Fitting a nanobody to glycine cleavage system protein H

A tyrosine stands on a strand of bacterial glycine cleavage system protein H, with glutamates nearby and a short helix a little farther off. This patch is the target of a nanobody, a single antibody domain with three binding loops, CDR1 to CDR3. Nothing here is measured: the complexes are computed, and every effect on binding is judged from those models.

Target: MLYSKTHEWFDKDANRIGITDHAQNALGDLTYIEILVEEGDEVSIGDEIAEIDSVKTSEVVYSPVSGIVASVNEDLEDSPQLINASAENEGWLVSFSSFDKNEDLMNSAAYETYRQEEH

Starting nanobody: QVQLQESGGGLVQPGGSLRLSCAASGSTISYYDMGWYRQAPGKQRELVAAITIGGSTKYADSVKGRFTISRDNAKNTVYLQMNSLKPEDTAVYYCTARLPFMGDTYWGQGTQVTVSS

In silico complex, binder last:
């Protein structure tokens, strides 16, 4: 599992991305999510891939990798709370058929240090 | 921590133009949502313009069509182009940087813009 500075995760074994458990906790209860990409789209690092609304705020999710979208998690529009319950597993947003490695991604230990130092 | 320094303020006549710059240091702005706020004497600080990491923009209704926010990540700088300036635009303008989700906002020291005959 690799992590971005904007609080996205990438699972290179599953070829999936989502927001971190830390990010969903900061958002609070999600009320709405819109995935902005679809199968076959080419995305680059930093592209806007989703919009998430919670009872507290709205945030944009950015792609941690460049690649070609294979699928989107269709369960999320009806059940955005999957992200609250399982942000780093069942709450995945987008999967990729191919991707280019992002050398700026952090492992779990580096990410934990990074998010503590942002305070 | 990111540090922000505004420049380009000054005195301008109504109808004139100014371009504000916000130079960032200590971190790259490529990971931050950026913005401009302003505060006139005796008034609350208000959002003027914002630009996301992905380049989406939004503007206060009072400046829409006259002001343009932009970012240049390679120069670590954010700009506010202000056209058709009015006396009501007189304020201290602050650059901001916000990391998504975490809520912390970093502020510059501000630059004075005065629109007067």
């Amino acid at each position: 599992m690799l992590y971005s500075k904007t609080h996205e995760w990438f699972d290179k074994d599953a070829n999936r991305i989502g927001i971190t458990d830390h990010a969903q906790n900061a958002l609070g209860d999600l009320t709405y999510i819109e995935i902005l990409v679809e199968e076959g789209d080419e995305v680059s690092i930093g592209d806007e891939i989703a919009e998430i609304d919670s009872v507290k705020t709205s945030e944009v999710v950015y792609s941690p990798v460049s690649g070609i979208v294979a699928s989107v998690n269709e369960d999320l529009e009806d059940s955005p709370q999957l992200i609250n319950a399982s942000a780093e597993n069942e709450g995945w947003l987008v999967s990729f058929s191919s991707f280019d490695k992002n050398e700026d991604l952090m492992n779990s230990a580096a990410y934990e240090t990074y998010r503590q130092e942002e305070h | 921590q990111v540090q922000l320094q505004e420049s380009g303020g000054g005195l301008v006549q109504p109808g004139g133009s100014l371009r504000l710059s916000c130079a960032a240091s200590g971190s790259t702005i490529s990971y931050y949502d950026m913005g401009w706020y302003r505060q006139a004497p005796g008034k609350q600080r208000e959002l003027v313009a914002a630009i996301t990491i992905g380049g989406s923009t939004k503007y206060a209704d009072s400046v829409k069509g006259r002001f343009t926010i932009s970012r240049d990540n390679a120069k670590n700088t954010v700009y506010l182009q202000m056209n058709s300036l009015k006396p009501e635009d007189t304020a201290v303008y602050y650059c901001t940087a916000r990391l998504p989700f975490m809520g912390d906002t970093y502020w510059g020291q501000g630059t004075q813009v005065t629109v007067s005959s």

Numbering runs sequentially along each chain, without an antibody scheme. The nanobody's CDR2 lies against that tyrosine, the target's Y62, while CDR3 reaches toward the target's H7, A23, L27 and E59. Replacements are always in the nanobody, and each mutant is built on and compared with the template, the best design so far.

Does Y32L/L99F/F101Y/Y106G increase binding, decrease it or leave it unchanged? On the target, Y32 grazes E118, L99 rests on it and Y106 hydrogen-bonds to its backbone, while F101 nestles among H7, I19, A23, L27 and E59. Predicted binding is unchanged. F99 still meets E118, and Y101 keeps the phenylalanine's partners except I19. L32 and G106 make no lasting contact, and P100 leaves the target's T6. These contacts may be dispensable, or gains and losses may cancel.

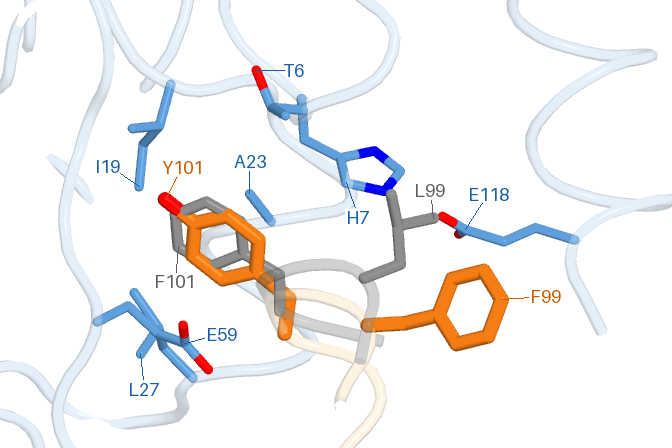
F101Y and L99F near the target's H7, L27, E59 and E118, with old side chains gray, new ones orange and target residues blue. Dashes in these pictures mark polar contacts in a single prediction; the description keeps to bonds found in a majority of the models.

What does Y31L/I53F/G54P/R98E do to affinity? Y31 leans on the target's K5, I53 touches and hydrogen-bonds to its Y62, G54 skims G46, E48 and Y62, and R98 forms a salt bridge with E59. Predicted affinity falls sharply, and no reliable complex emerges. Turning the salt bridge into a pair of negative charges is a plausible cause, though no replacement is isolated.

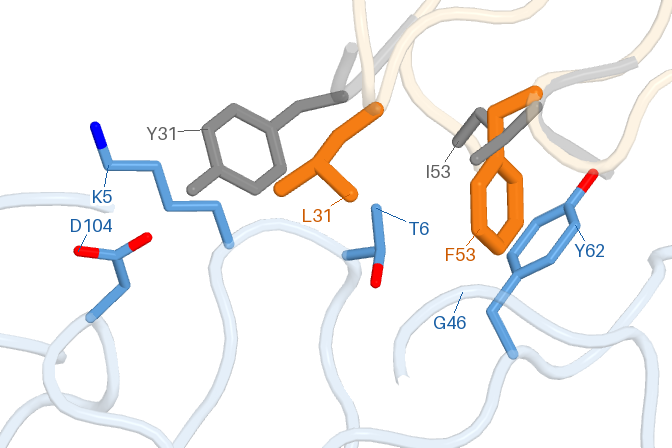
Y31L and I53F overlaid on the template's pose, by the target's K5 and Y62.

Does Y32R/G54N/F101T/D104E favor or disfavor binding? Y32, G54 and the nanobody's D104 only brush the target, the last at E118 and H119, whereas F101 fills the pocket by H7 and L27. The prediction strongly disfavors it, leaving the nanobody without a settled position. Threonine probably cannot fill the space of an aromatic ring, but the other replacements may share the blame.

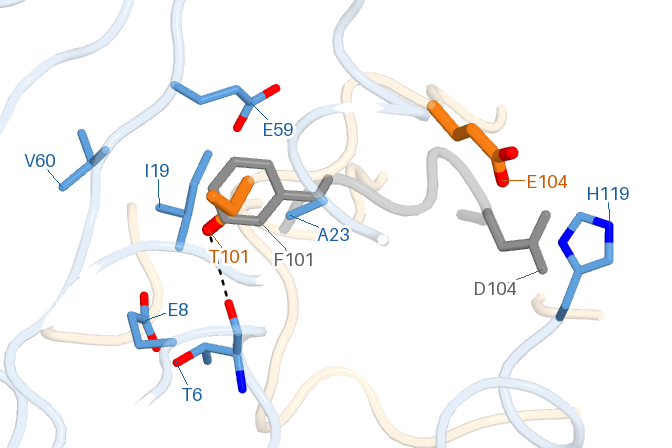
F101T and D104E with the target's I19, A23, E59 and H119.

Is binding stronger, weaker or the same with I53F/P100L/D104R/Y106R? I53 sits on the target's Y62 and P100 on its T6, while D104 and Y106 lie by the end of the target chain. Modelled binding is much weaker, with no trustworthy pose. I53F has now appeared in two such mutants, suggesting crowding beside Y62, although it is never tested alone.

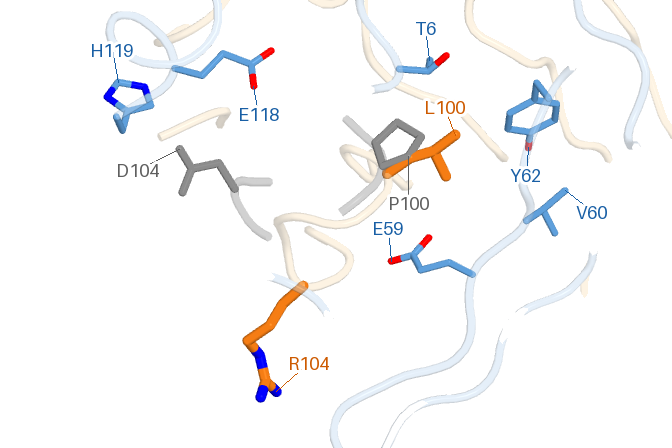
P100L and D104R with the target's T6, E59, E118 and H119.

How does affinity respond to Y106F, which removes the hydroxyl from a residue hydrogen-bonded to the target's E118 backbone? There is no discernible predicted effect. F106 has no regular partner, and I53 also loses its backbone bond to the target's Y62. Neither bond seems essential.

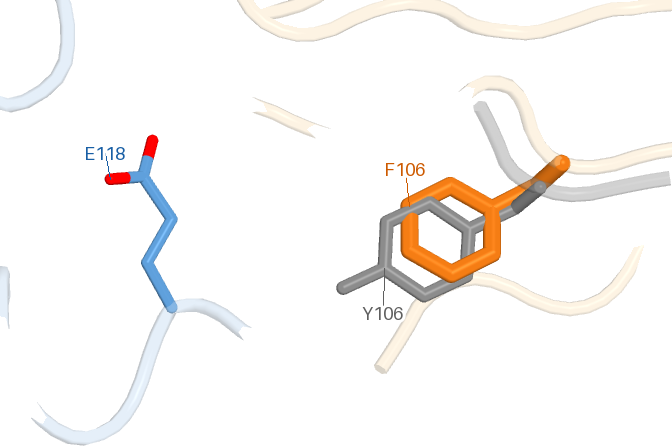
Y106F beside the target's E118.

Does F101W help or hinder? The phenylalanine contacts the target's H7, I19, A23, L27 and E59, and its backbone hydrogen-bonds to E59. It is predicted to hinder binding severely, and the complex can no longer be modelled with confidence. Here a single replacement is responsible. The pocket probably accepts a six-membered ring but cannot accommodate tryptophan's two fused rings.

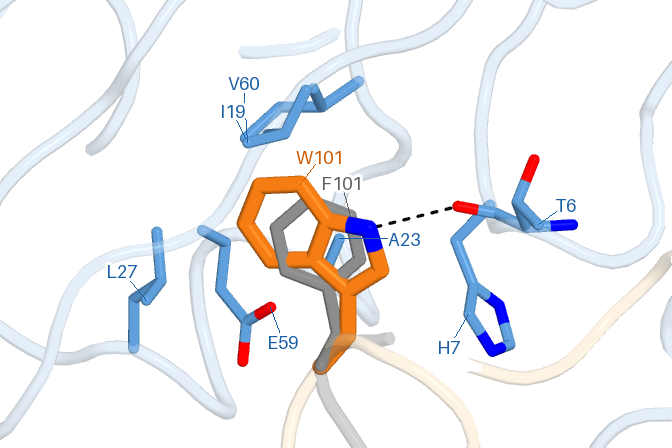
F101W among the target's H7, I19, A23, L27 and E59.

Which way does I53V/G55Y/F101Y/Y106R move binding? On the target, I53 engages Y62, G55 grazes E48, F101 occupies the pocket and Y106 bonds to E118. Predicted binding increases, and this mutant becomes the template. V53 stays on Y62 without the backbone bond, Y55 still only grazes E48, and R106 holds nothing. Y101 keeps the pocket contacts except I19, and M102 adds the target's A26 to H7 and H22. CDR3 may sit better against the helix, but no replacement can claim the gain, and F101Y was also in an earlier neutral mutant.

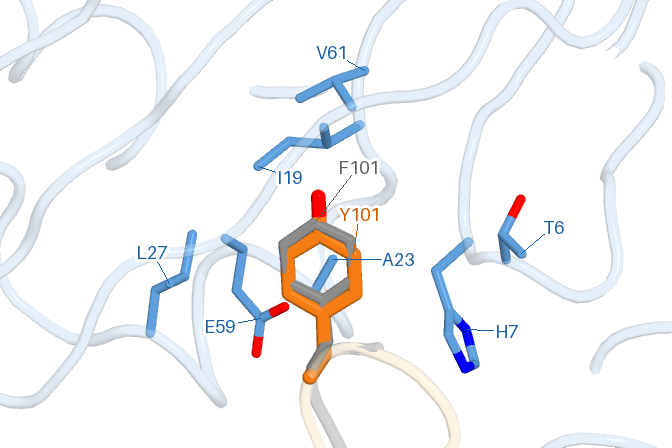
F101Y among the target's H7, A23, L27 and E59.

What happens to affinity with S56N, where the serine hydrogen-bonds to the target's E48? Computed affinity decreases. N56 keeps the bond and also presses against E48, while M102 loses the target's A26. The larger amide may fit less comfortably, but the contacts give no clear explanation.

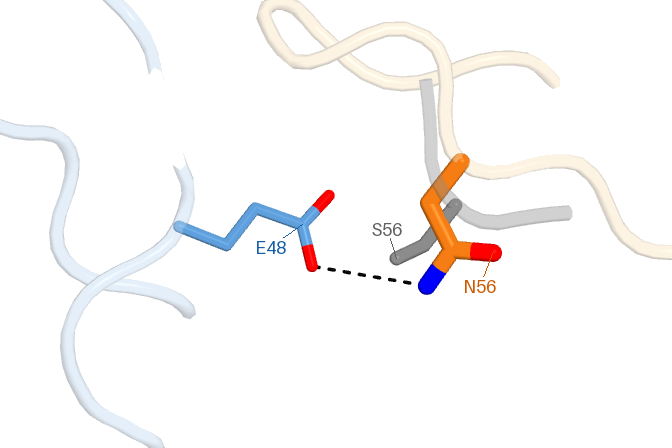
S56N beside the target's E48.

Is G103S favorable or unfavorable, given that the glycine just brushes the target's H119? In the model it is neither. S103 finds no stable partner, so it probably has little to contribute. M102 again loses the target's A26, which suggests that this loss alone does not explain the cost of S56N.

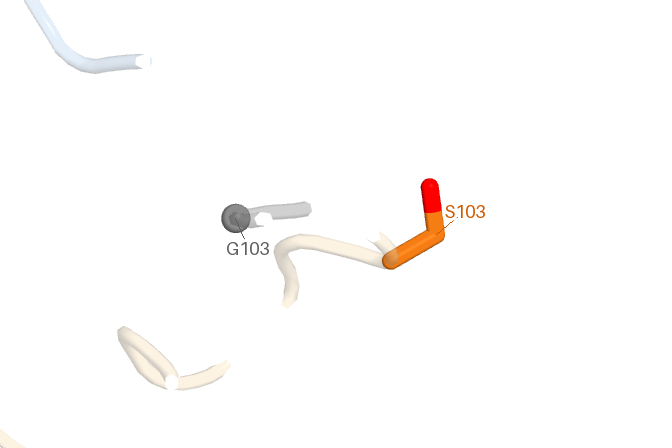
G103S, with the template overlaid on the mutant's pose and no target residue close enough to draw.

Does Y31W/T52I/V53G/D104N raise binding, lower it or leave it alone? Y31 touches the target's K5 and T6 and hydrogen-bonds to the target's own D104. T52 bonds to E48, V53 rests on Y62, and the nanobody's D104 skims H119. Predicted binding is lower, and the nanobody shifts. W31 now lies on the target's Y114 and E117 to H119, I52 on Y62, and Y55 on I45 and D104. G53 and N104 contribute little contact. S56 trades E48 for the I45 backbone, and D33 loses its bond to Y62. The new packing apparently fails to repay the lost hydrogen bonds, despite moving D33 away from the like-charged E59.

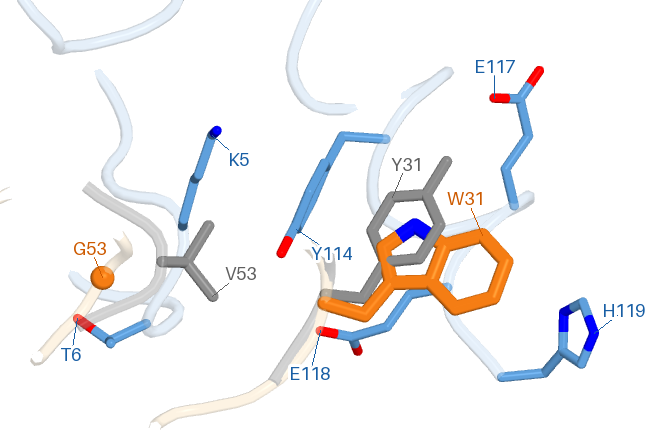
Y31W and V53G, with the template overlaid on the mutant's pose, near the target's K5, Y114 and E118.

What is the effect on affinity of D104T, which removes a negative charge at the fringe of the target's H119? None is discernible in the prediction. T104 makes no persistent contact, so the nanobody's charge here appears to matter little.

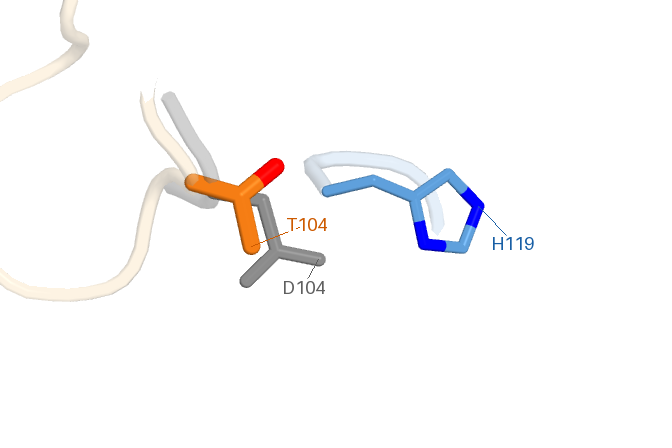
D104T near the target's H119.

Does S56G/P100Q/Y101W/M102I work for or against binding? On the target, S56 bonds to E48, P100 touches T6, Y101 fills the pocket, and M102 covers H7, H22 and A26. It is predicted to work heavily against binding, and no credible pose remains. Tryptophan at 101 did this by itself earlier, making it the likeliest cause.

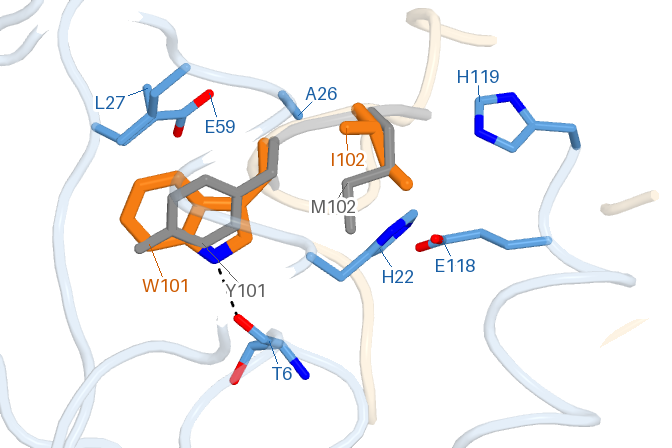
Y101W and M102I with the target's H22, A26, L27 and E59.

Is binding increased, decreased or unchanged by D104S, at the aspartate that grazes the target's H119? It is computed to be unchanged. Like threonine, serine stays clear of the target, consistent with a position outside the working interface.

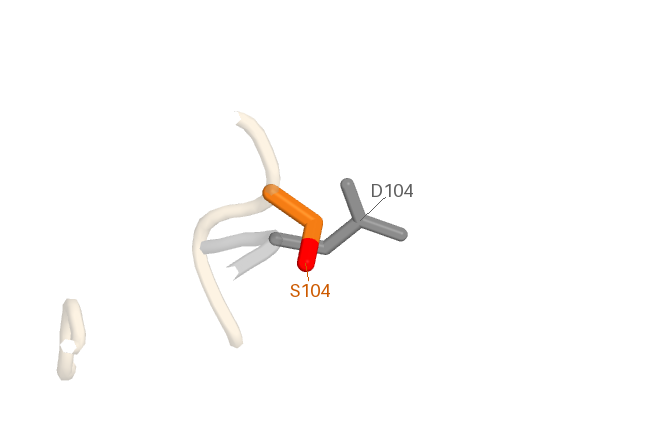
D104S, with no target residue close enough to draw.

How does P100T affect affinity, when the proline rests on the target's T6? Predicted affinity stays about level. T100 hydrogen-bonds to the T6 backbone, and that bond perhaps just makes up for the proline's packing and rigidity.

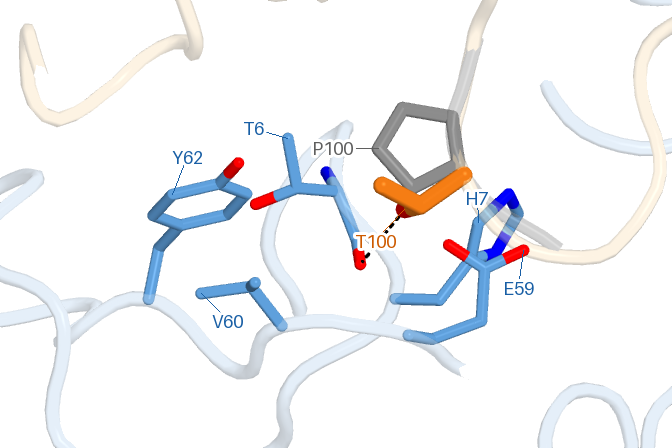
P100T near the target's T6 and H7.

Does T52N, at the threonine hydrogen-bonded to the target's E48, favor or disfavor binding? The prediction favors it, and the mutant becomes the template. N52 keeps the bond to E48, adds one to the target's Y62 and lies against that tyrosine. An amide can both donate and accept hydrogen bonds and reaches farther than threonine's hydroxyl, which probably lets it serve both neighbors.

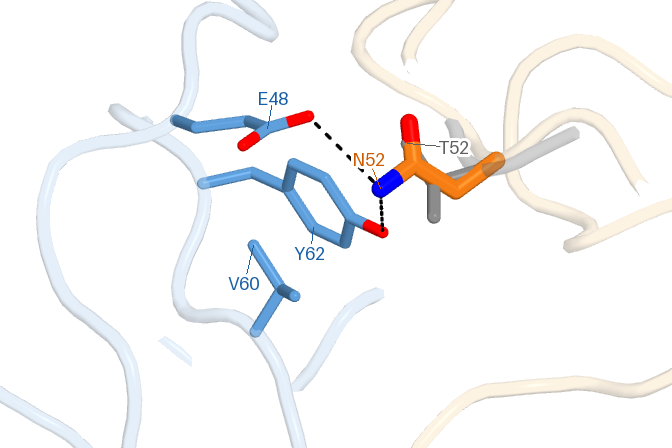
T52N with the target's E48, V60 and Y62.

Will Y31I/V53T/R98V/L99I strengthen binding, weaken it or make no difference? These residues meet the target's K5, Y62, E59 and E118, respectively. Predicted binding weakens greatly, with no dependable complex. Both mutants that remove R98 end this way, hinting that its salt bridge matters, but both also alter positions 31 and 53.

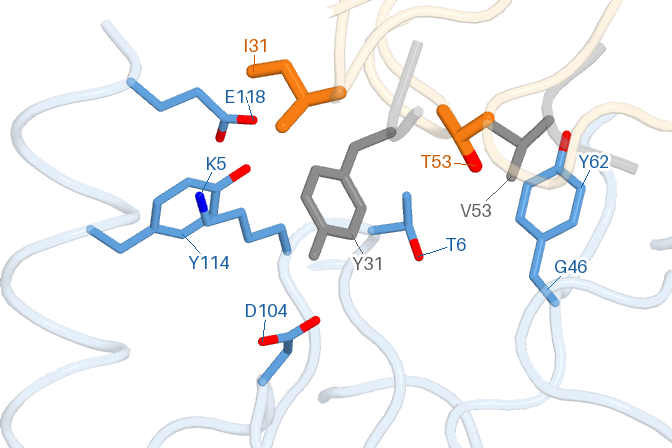
Y31I and V53T near the target's K5, T6 and Y62.

What does R106W mean for affinity, given that the arginine has no lasting contact with the target? Modelled affinity is about the same. W106 merely brushes the target's E118. Even a large ring seems to find little to grip at this edge.

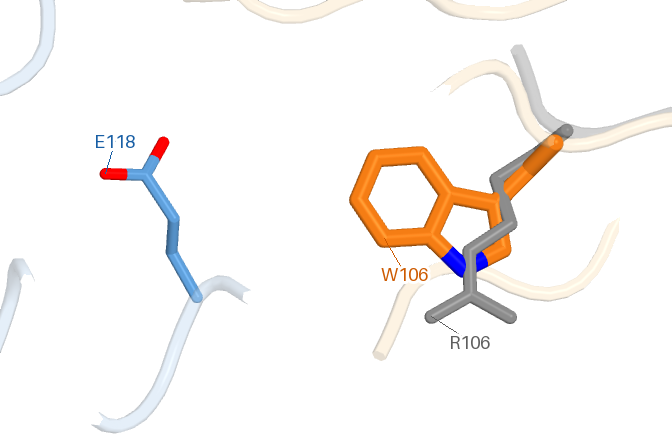
R106W beside the target's E118.

Is Y31Q/N52Y/G54T/D104A helpful or harmful? Y31 lies on the target's K5, N52 links its E48 and Y62, G54 skims the same region, and the nanobody's D104 is free. It is predicted to be very harmful, and no convincing pose is found. Tyrosine may be too bulky to replace the bridging amide. Every mutant that replaces G54 also loses its pose, though always with other changes present.

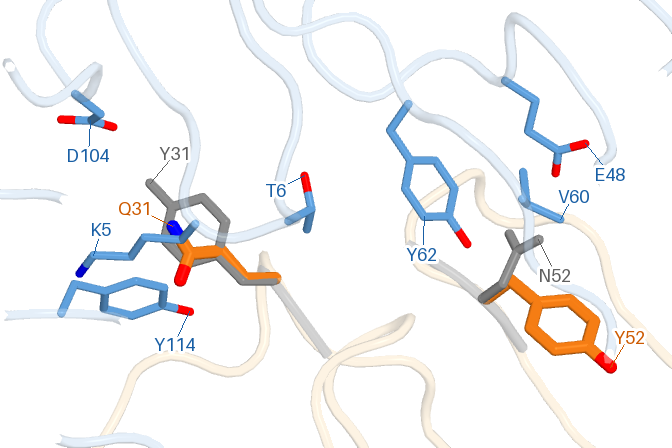
Y31Q and N52Y overlaid on the template's pose, near the target's K5, E48 and Y62.

The best design overall carries T52N/I53V/G55Y/F101Y/Y106R. Its interface is modelled with confidence, and its predicted binding is far better than that of the starting nanobody.

Final nanobody: QVQLQESGGGLVQPGGSLRLSCAASGSTISYYDMGWYRQAPGKQRELVAAINVGYSTKYADSVKGRFTISRDNAKNTVYLQMNSLKPEDTAVYYCTARLPYMGDTRWGQGTQVTVSS

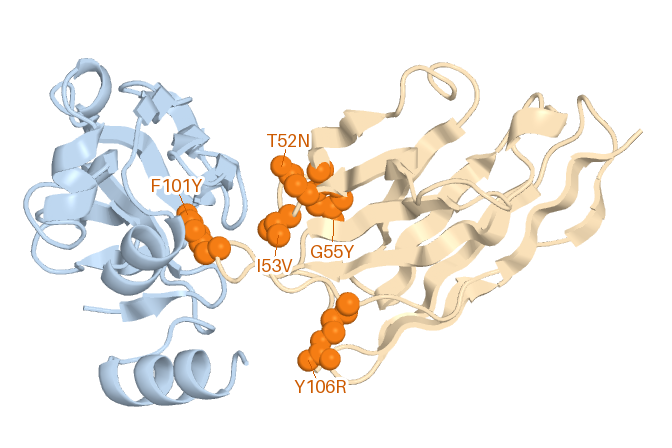
The whole final complex, target pale blue and nanobody pale orange, with side chains that differ from the start as orange spheres.

The predictions favor a nanobody that holds two parts of this target. In the pocket formed by the target's H7, A23, L27 and E59, they favor tyrosine or phenylalanine at nanobody position 101, with M102 alongside on the helix and R98 paired with E59. Around the target's E48 and Y62, they favor modest side chains that hydrogen-bond: asparagine over threonine at 52 and serine over asparagine at 56, supported by D33 and a compact hydrophobic residue such as V53.

Nanobody positions 100, 103, 104 and 106 tolerate the single replacements tried, with no predicted gain. The clearest thing to avoid is tryptophan at 101. With less certainty, since the evidence comes from combined replacements, the predictions also argue against a small residue at 101, bulky rings at 52 or 53, and giving up Y31, G54 or R98.